The target is a STAS/SEC14 domain-containing protein from Marixanthomonas.

Target sequence: MLSPEPILVELEFGTLEIHENCVISTINEGILFDKEERKKMYEVFEKYFEGKPFIYISNRKNDYTVNPTSYLQEDHFSNHLVGMAVLCYSQSSYDNALFEKQFYKRAFNVFYTVEACKLWAKEILHNKN

Starting minibinder: MDEEIEKELDKIVEKLIEIEGKNQKDFLKFVQEAFRFLMRLKKKLSKKEEKKVLKKLIKRLPKGDKEYIKEFRIMLEIYEENAIN

Predicted structure:
Amino acid sequence: MLSPEPILVELEFGTLEIHENCVISTINEGILFDKEERKKMYEVFEKYFEGKPFIYISNRKNDYTVNPTSYLQEDHFSNHLVGMAVLCYSQSSYDNALFEKQFYKRAFNVFYTVEACKLWAKEILHNKN
Amino acid sequence: MDEEIEKELDKIVEKLIEIEGKNQKDFLKFVQEAFRFLMRLKKKLSKKEEKKVLKKLIKRLPKGDKEYIKEFRIMLEIYEENAIN
């Protein structure tokens, strides 16, 4: 069933908005987002998408720290995550995301608007089929 | 290579040495700042020039196996392989 409102999931380190074919994370200010946080977040992804392909959108509204080497282990957490989009609000954040891209093995792009993220997600999911 | 770029590479190495022995959060913030600078340079440089800058930074890193220095060297090598080659 298509829902006009996304499902909201609260985690100790952030909030997830679950949509039909994508999920948007907003991680809390000051969090060190590393392997353990990623594992917990991906368990929620698998619960709601249940093997269906989806796109992860990282909303970088808050300033938090990502360990980019954790991306090298993406296969260990989810086989159905097709790719990742990063939503940025400054050139500085955009530049950091481009660096992170070099560690990510699946589709990865960086945008300044949520609309661009969602359009890209539709394109990537369509091409997968 | 621009004298300003050389000075910035020296600053990156000095900061890394100061960070050694602190904590992972401080180290990863340092990484973010260093790569933010490198990404801004990428916009102004050819791939050939960018490769030279990166090799000079790697060469400037202190020798030895201190934890964060080693980890940063690995990150730079991964970046070089994936982004430039």
């Amino acid at each position: 069933m298509l829902s006009p409102e996304p499902i909201l999931v609260e985690l100790e380190f952030g909030t997830l908005e679950i949509h039909e074919n994508c999920v948007i994370s907003t991680i809390n200010e000051g969090i060190l987002f590393d392997k353990e946080e990623r594992k917990k977040m991906y368990e929620v992804f698998e619960k709601y998408f249940e093997g269906k392909p989806f796109i992860y959108i990282s909303n970088r509204k808050n300033d938090y720290t990502v360990n980019p080497t954790s991306y090298l282990q993406e296969d260990h957490f989810s086989n159905h995550l097709v790719g990742m989009a990063v939503l940025c609000y400054s050139q500085s954040s955009y530049d950091n995301a481009l660096f992170e891209k070099q560690f990510y093995k699946r589709a990865f792009n960086v945008f300044y608007t949520v609309e661009a993220c969602k359009l890209w997600a539709k394109e990537i999911l369509h091409n997968k089929n | 290579m621009d004298e300003e770029i050389e000075k910035e590479l020296d600053k990156i190495v000095e900061k890394l040495i100061e960070i050694e022995g602190k904590n992972q959060k401080d180290f990863l913030k340092f990484v973010q700042e260093a790569f933010r600078f490198l990404m801004r340079l990428k916009k102004k440089l050819s791939k050939k020039e960018e490769k030279k800058v990166l090799k000079k930074l790697i060469k400037r890193l202190p020798k030895g196996d201190k934890e964060y220095i080693k980890e940063f060297r690995i990150m730079l090598e991964i970046y070089e392989e994936n982004a430039i080659n």

All structures and binding effects here are computed predictions, not measurements.

## Mutant 1

Binder Glu71, on helix 4, grazes target Asn67. Is Glu71Lys expected to increase affinity?

Result: No; a decrease is expected, and the starting design remains the baseline. The mutant has no reliable pose, so the effect of reversing this charge cannot be traced to a contact.

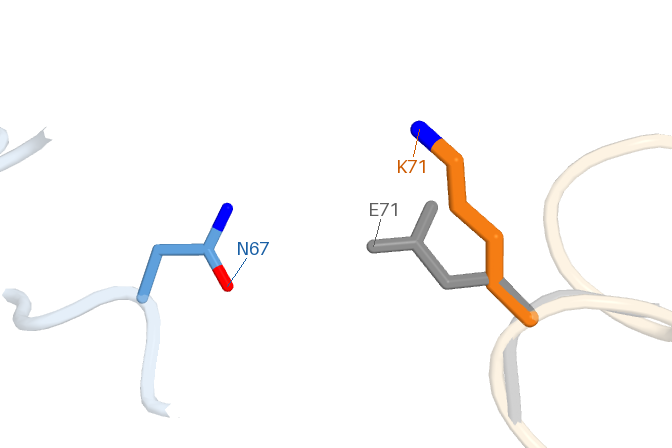
Glu71Lys is overlaid on the baseline pose near Asn67, with the old side chain gray, the new one orange and target residues blue. Throughout, dashed lines are the polar contacts of just the one model drawn; a bond that most other predictions lack is treated as absent in the text.

## Mutant 2

On binder helix 2, Leu28 rests against target Thr65 and Asn67, while Gln32 skims target residues 64 to 66 and Asn96. What happens to binding in Leu28Thr + Gln32Thr?

Result: It likely falls sharply, and the baseline stays. No dependable pose emerges. Threonine is short and branches near the backbone, so it may reach poorly and strain the helix.

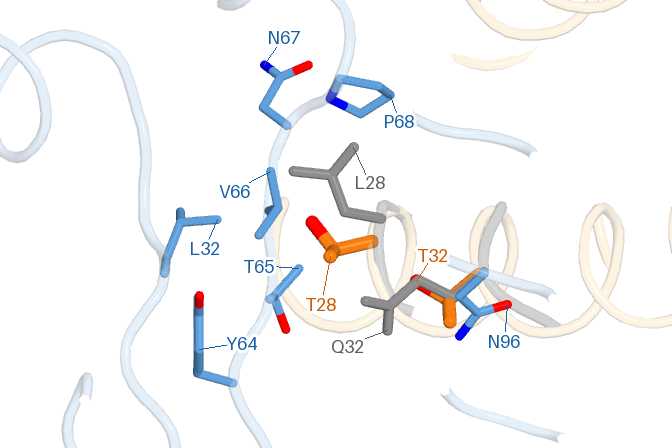
Leu28Thr + Gln32Thr is overlaid on the baseline pose near target Leu32, Thr65, Asn67 and Asn96.

## Mutant 3

Binder Lys43 forms a salt bridge with target Asp95, and binder Asn82 hydrogen-bonds to the target's Gln102 backbone. Is Lys43His + Asn82Tyr a gain, a loss or a wash?

Result: A predicted loss, so both are dropped. His43 finds no lasting partner, and Tyr82 lies against target Lys105. The new packing apparently cannot repay the lost polar links.

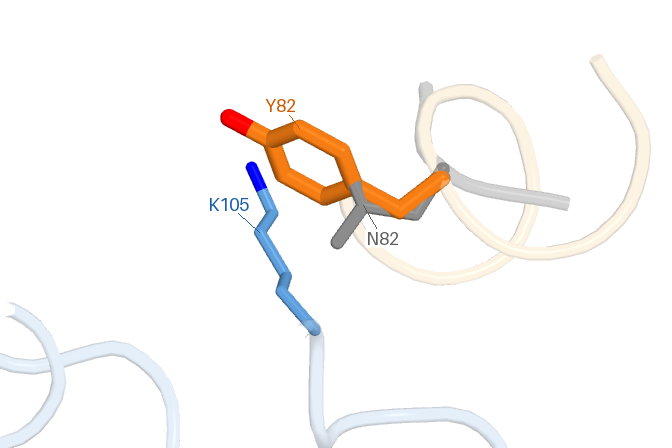
Asn82Tyr is shown near target Lys105, with the old binder overlaid on the new pose.

## Mutant 4

Binder Phe35, on helix 2, packs against target Phe99. Does Phe35Met hurt or help binding?

Result: It is predicted to help and becomes the baseline. Met35 keeps the contact and binder Tyr79 also reaches Phe99, although binder Val31 and Met75 lose some packing. Flexible methionine may fit around the target's ring better than a second rigid ring does.

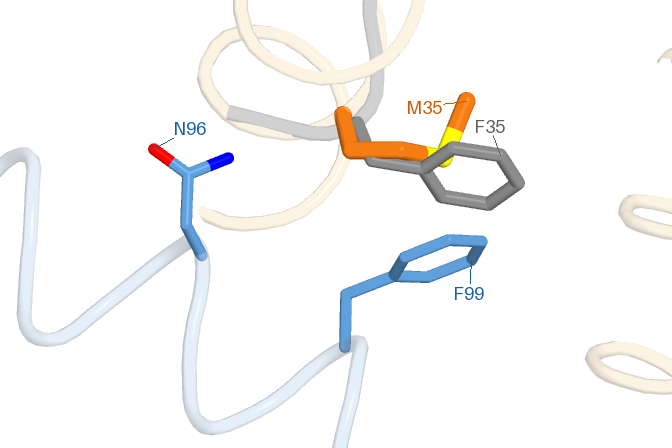
Phe35Met is shown beside target Asn96 and Phe99.

## Mutant 5

Binder Lys7, on helix 1, has no steady target contact, while Lys25, on helix 2, hydrogen-bonds to the target's Gly30 backbone. What is the expected effect of Lys7Glu + Lys25Leu?

Result: Binding is expected to improve, and both join the baseline. Leu25 packs against target Thr65, and Glu7 stays off the interface. Nonpolar packing may be worth more here than a flexible lysine's hydrogen bond, though the two replacements are not separated.

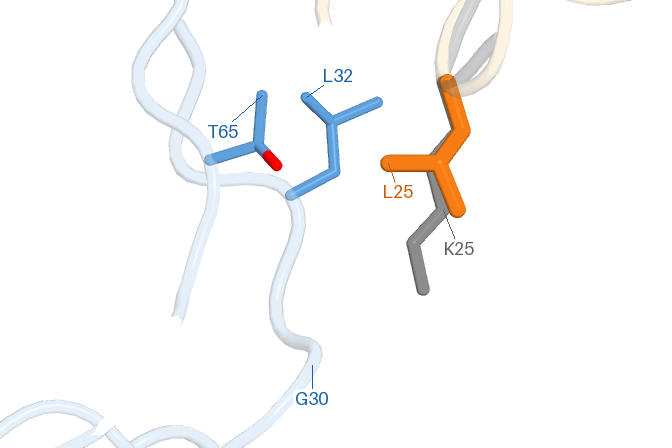
Lys25Leu is shown with target Gly30, Leu32 and Thr65.

## Mutant 6

Binder Arg36 lies against target Ser92 and Asn96, and binder Glu71 brushes target Asn67. Is Arg36His + Glu71Leu expected to increase affinity?

Result: No; a decrease is expected, and the baseline holds. His36 keeps Ser92 and hydrogen-bonds to target Asp95 but leaves Asn96, while Leu71 only grazes target Thr69. Arginine's longer reach may be missed, but either replacement could be responsible.

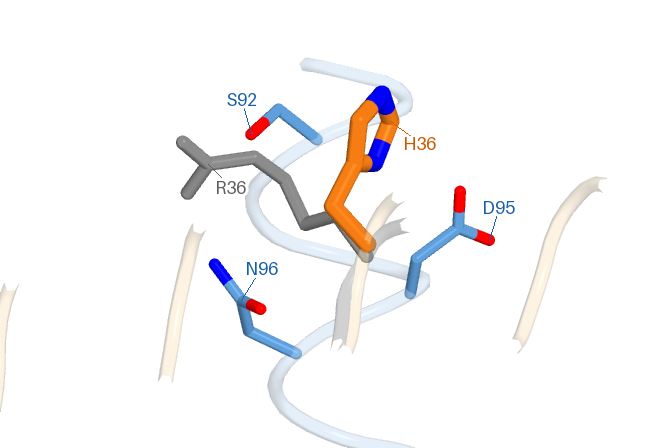
Arg36His is shown with target Ser92, Asp95 and Asn96.

## Mutant 7

On binder helix 4, Met75 touches target Thr69 and Phe103, and Ile78 also meets Phe103. What happens to binding in Met75Ile + Ile78Arg?

Result: It likely drops steeply, so neither is kept. Ile75 contacts target Thr69 and Phe99, and Arg78 lies against target Leu72 and Phe103. Placing a charge among these nonpolar side chains is one plausible cost.

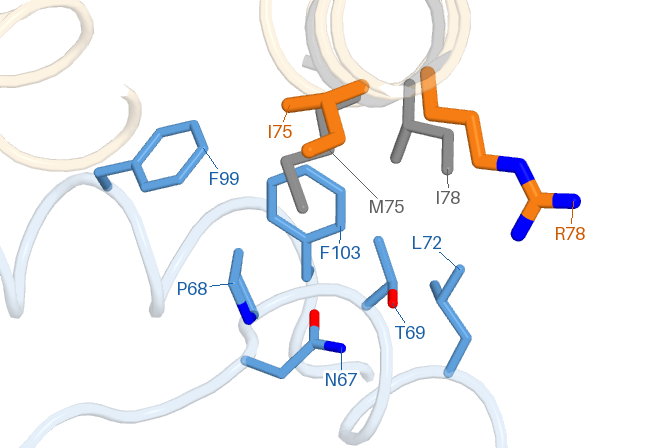
Met75Ile + Ile78Arg is shown with target Thr69, Leu72, Phe99 and Phe103.

## Mutant 8

Binder Leu28 spans the target's loop residues Leu32, Thr65 and Asn67. Is Leu28Ser a gain, a loss or a wash?

Result: A large predicted loss, leaving the baseline unchanged. Ser28 reaches only Thr65, and nearby binder Gln24 and Leu25 lose contacts too. Serine is probably too small to fill this space, and new hydrogen bonds elsewhere do not compensate.

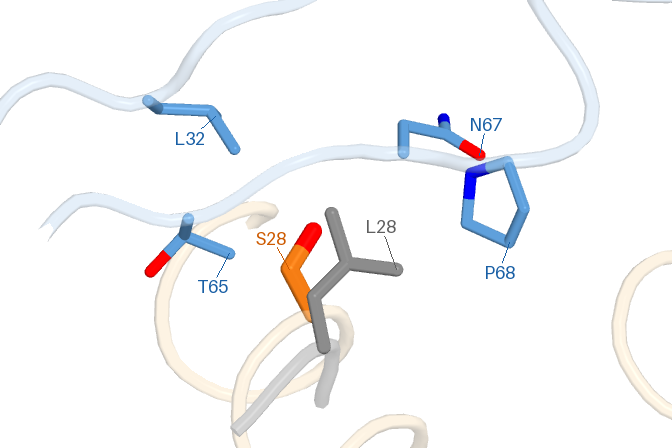
Leu28Ser is shown with target Leu32, Thr65, Asn67 and Pro68.

## Mutant 9

Binder Leu25 sits against target Thr65, and binder Met35 against target Phe99. Does Leu25Lys + Met35Phe hurt or help?

Result: It is predicted to hurt badly and is discarded. Lys25 regains its hydrogen bond to the target's Gly30 backbone, and Phe35 still meets Phe99, but binder Tyr79 no longer does. Only Glu7 now differs from the start, suggesting that it offers little alone.

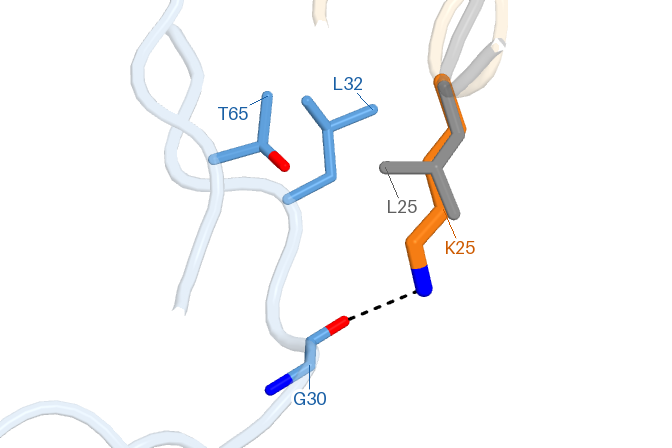
Leu25Lys is shown with target Gly30, Leu32 and Thr65.

## Mutant 10

Binder Gln32 rests on target Asn96. What is the expected effect of Gln32Leu?

Result: Binding is expected to diminish greatly, so Gln32 stays. Leu32 touches target Asn96 and Phe99, but binder Arg36 loses its packing on target Ser92 and Asn96. This partly polar spot may suit an amide better, and an added hydrophobic contact need not help when neighbors lose theirs.

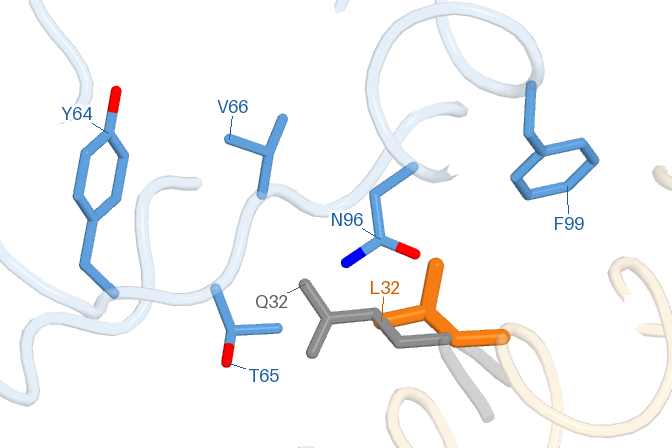
Gln32Leu is shown with target Thr65, Asn96 and Phe99.

## Mutant 11

Binder Arg40 and Glu71 lightly touch target Asp95 and Asn67, respectively, while binder Tyr79 packs against target Phe99 and Gln102. Is Arg40Val + Glu71Lys + Tyr79Gln expected to increase affinity?

Result: No; a large decrease is expected, and none is kept. The pose is too uncertain to assign contacts. Losing the tyrosine ring may matter, but Glu71Lys is already unfavorable alone in Mutant 1.

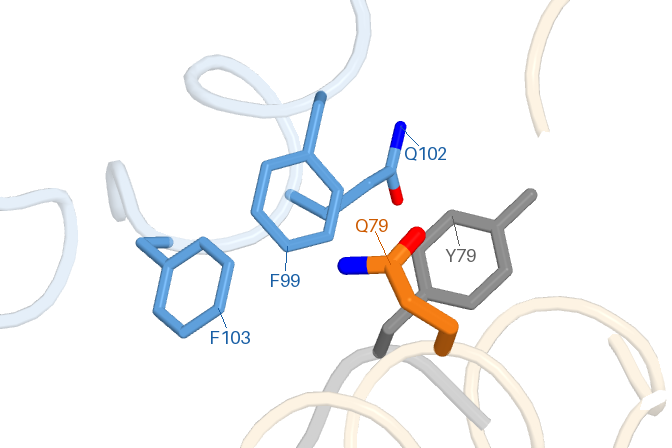
Tyr79Gln is overlaid on the baseline pose near target Phe99, Gln102 and Phe103.

## Mutant 12

Binder Leu28 contacts target Leu32, Thr65 and Asn67; binder Met35 meets target Phe99; and binder Glu71 skims Asn67. What happens to binding in Leu28Tyr + Met35Gln + Glu71Phe?

Result: It likely goes down, and the baseline stands. Tyr28 leaves Asn67, which Phe71 now covers, and Gln35 keeps Phe99 while hydrogen-bonding to target Asn96. The pose shifts and hydrogen bonds to target Asp34 and Gln102 vanish, suggesting a poorer overall fit with no single clear cause.

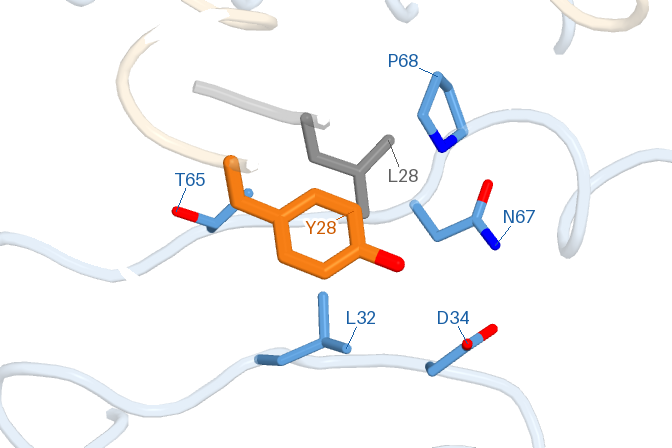
Leu28Tyr is shown with target Leu32, Thr65 and Asn67.

## Mutant 13

Binder Leu28 lies on target Leu32, Thr65 and Asn67, and binder Met75 on target Thr69 and Phe103. Lys63, in a binder loop, has no steady target partner. Is Leu28Phe + Lys63Glu + Met75Ile a gain, a loss or a wash?

Result: A predicted gain, and all three enter the baseline. Phe28 covers target Leu32, Asn67 and Pro68, Ile75 makes only light contacts, and Glu63 makes no steady ones. Binder Leu25, Val31 and Tyr79 gain packing, while Gln24 loses its hold. The ring may fill the space between the target's loops better, though its contribution is not isolated.

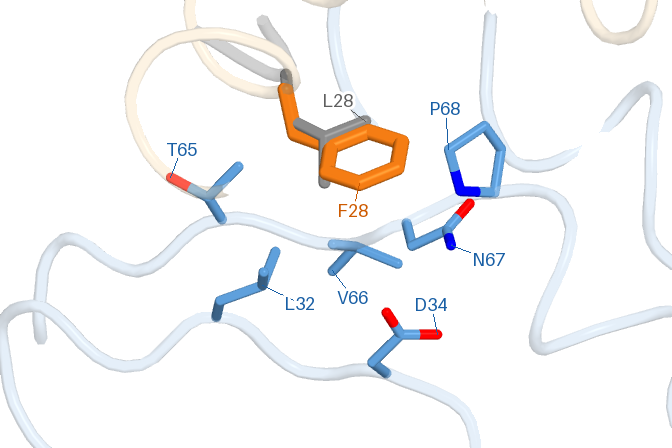
Leu28Phe is shown with target Leu32, Thr65, Asn67 and Pro68.

## Mutant 14

Neither Lys66, in a binder loop, nor Ile74, on binder helix 4, steadily touches the target. Does Lys66Asn + Ile74Phe hurt or help?

Result: Neither, by prediction, so the baseline stays. Asn66 remains off the interface. Phe74 reaches target Thr69, but binder Tyr79 loses target Phe103, and the changes may offset each other.

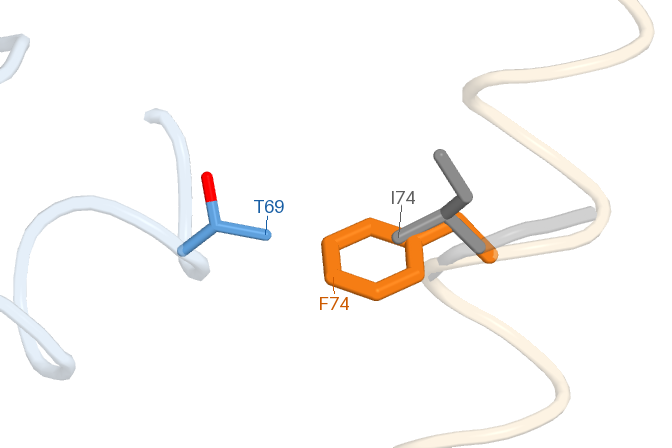
Ile74Phe is shown beside target Thr69.

## Mutant 15

Binder Gln24, on helix 2, just brushes target Leu32 and Asp34. What is the expected effect of Gln24Lys?

Result: Essentially no effect is expected, and it is not adopted. Lys24 packs against Leu32 and forms a salt bridge with Asp34, while binder Arg40 pairs with target Asp95. Such bridges may barely repay the cost of displacing water from their charges.

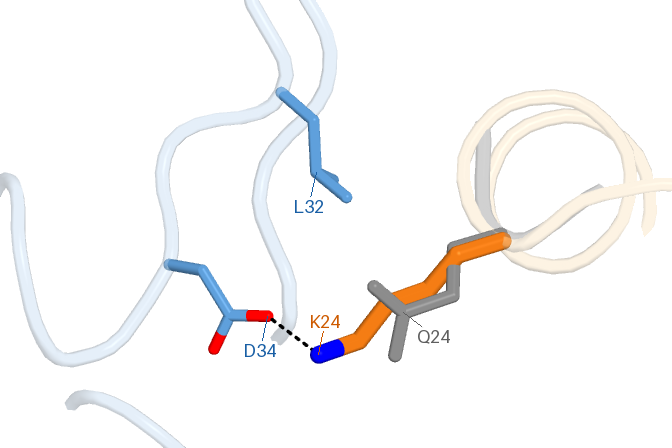
Gln24Lys is shown with target Leu32 and Asp34.

## Mutant 16

Binder Lys42 grazes target Gln102, and binder Ile78 packs against target Leu72 and Phe103. Is Lys42Arg + Ile78Phe expected to increase affinity?

Result: No; a large decrease is expected, and both are dropped. The new residues keep the same partners, but binder Tyr79 loses Phe103 and binder Asn82 loses its hydrogen bond to the Gln102 backbone. The bulkier Phe78 may disturb this end of helix 4.

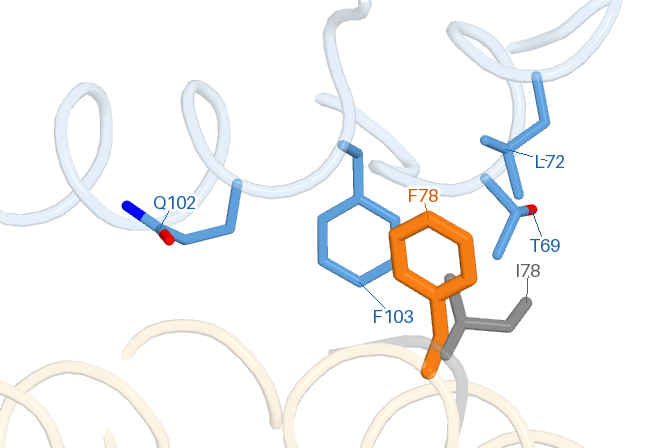
Ile78Phe is shown with target Leu72, Gln102 and Phe103.

## Mutant 17

Binder Phe28 covers target Leu32, Asn67 and Pro68. Binder Arg36 lies along target Ser92, Asp95 and Asn96, hydrogen-bonding to the last, and binder Lys42 skims target Gln102. What happens to binding in Phe28Gln + Arg36Lys + Lys42Gln?

Result: It likely goes down, so the baseline remains. Gln28 hydrogen-bonds to Asn67 but leaves Pro68, Lys36 has only a hydrogen bond to Ser92, and Gln42 has no steady partner. Binder Tyr79 also loses target Phe99 and Phe103. The lost packing probably outweighs the new bonds.

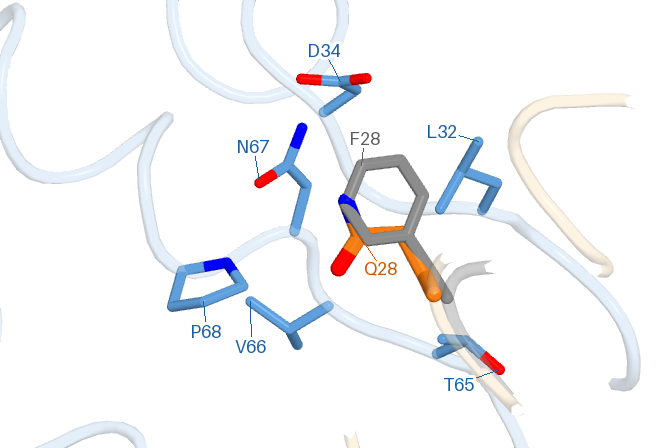
Phe28Gln is shown with target Leu32, Asn67 and Pro68.

## Mutant 18

Binder Met35 packs against target Phe99. Is Met35Phe a gain, a loss or a wash?

Result: A predicted loss, so Met35 stays. Phe35 touches Phe99, but binder Tyr79 loses that contact. This mirrors Mutant 4 and supports the idea that methionine lets both residues share the target's ring.

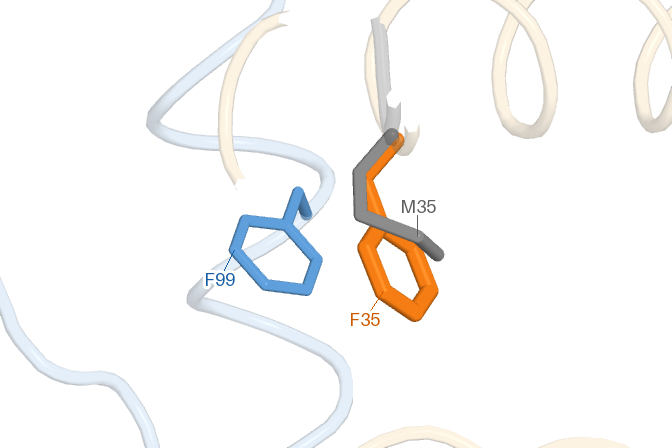
Met35Phe is shown beside target Phe99.

## Mutant 19

Binder Ile17, Lys56 and Ile74, on helices 1, 3 and 4, all lack steady target contacts. Does Ile17Lys + Lys56Glu + Ile74Phe hurt or help?

Result: Neither is predicted, and the baseline is unchanged. Lys17 and Glu56 stay off the interface, while Phe74 meets target Thr69. As in Mutant 14, this contact seems to add little.

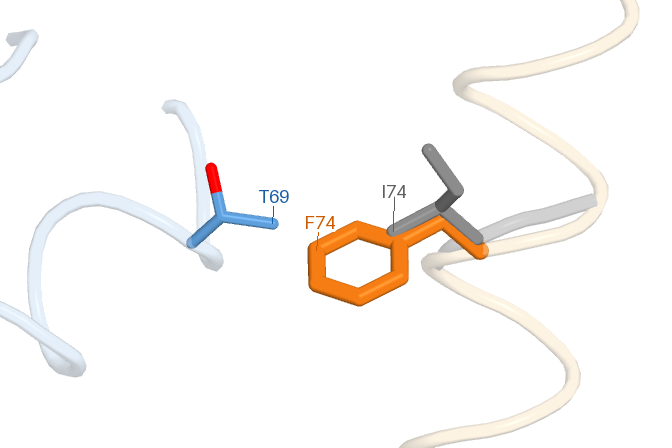
Ile74Phe is shown next to target Thr69.

## What the predictions favor

The best design is Mutant 13, carrying Lys7Glu + Lys25Leu + Leu28Phe + Phe35Met + Lys63Glu + Met75Ile. It has a confidently modelled interface and is predicted to bind far better than the start.

Final sequence: MDEEIEEELDKIVEKLIEIEGKNQLDFFKFVQEAMRFLMRLKKKLSKKEEKKVLKKLIKRLPEGDKEYIKEFRIILEIYEENAIN

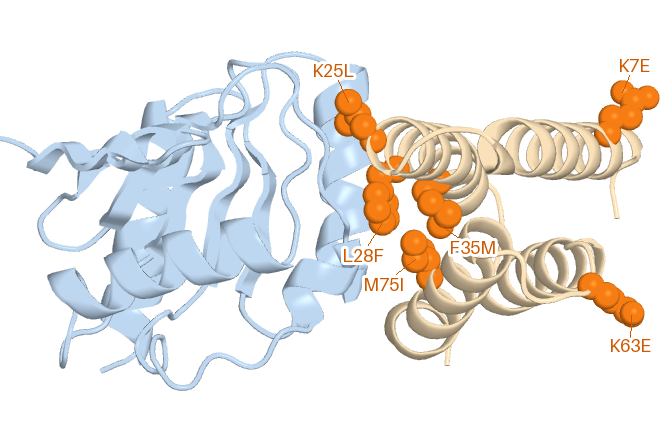
The final complex shows the target in pale blue, the binder in pale orange and side chains that differ from the start as orange spheres.

The predictions favor nonpolar packing from binder helices 2 and 4. Against the target's loops, they prefer leucine at binder position 25 and a large hydrophobic residue at 28, where the best design has phenylalanine. Target Phe99 is surrounded by binder Val31, Met35, Met39 and Tyr79, with flexible methionine preferred over phenylalanine at 35. Compact binder Ile78 joins Tyr79 against target Phe103.

Polar partners appear to matter too: binder Gln32 and the long Arg36 at target Asn96, and binder Asn82 at the target's Gln102 backbone.

The predictions argue against serine at binder position 28, leucine at 32 and lysine at 71. Charge or extra bulk at 78 and shorter side chains at 36 also look unfavorable, though these appear only alongside other replacements. A salt bridge from position 24 or a ring at 74 brings no clear predicted benefit.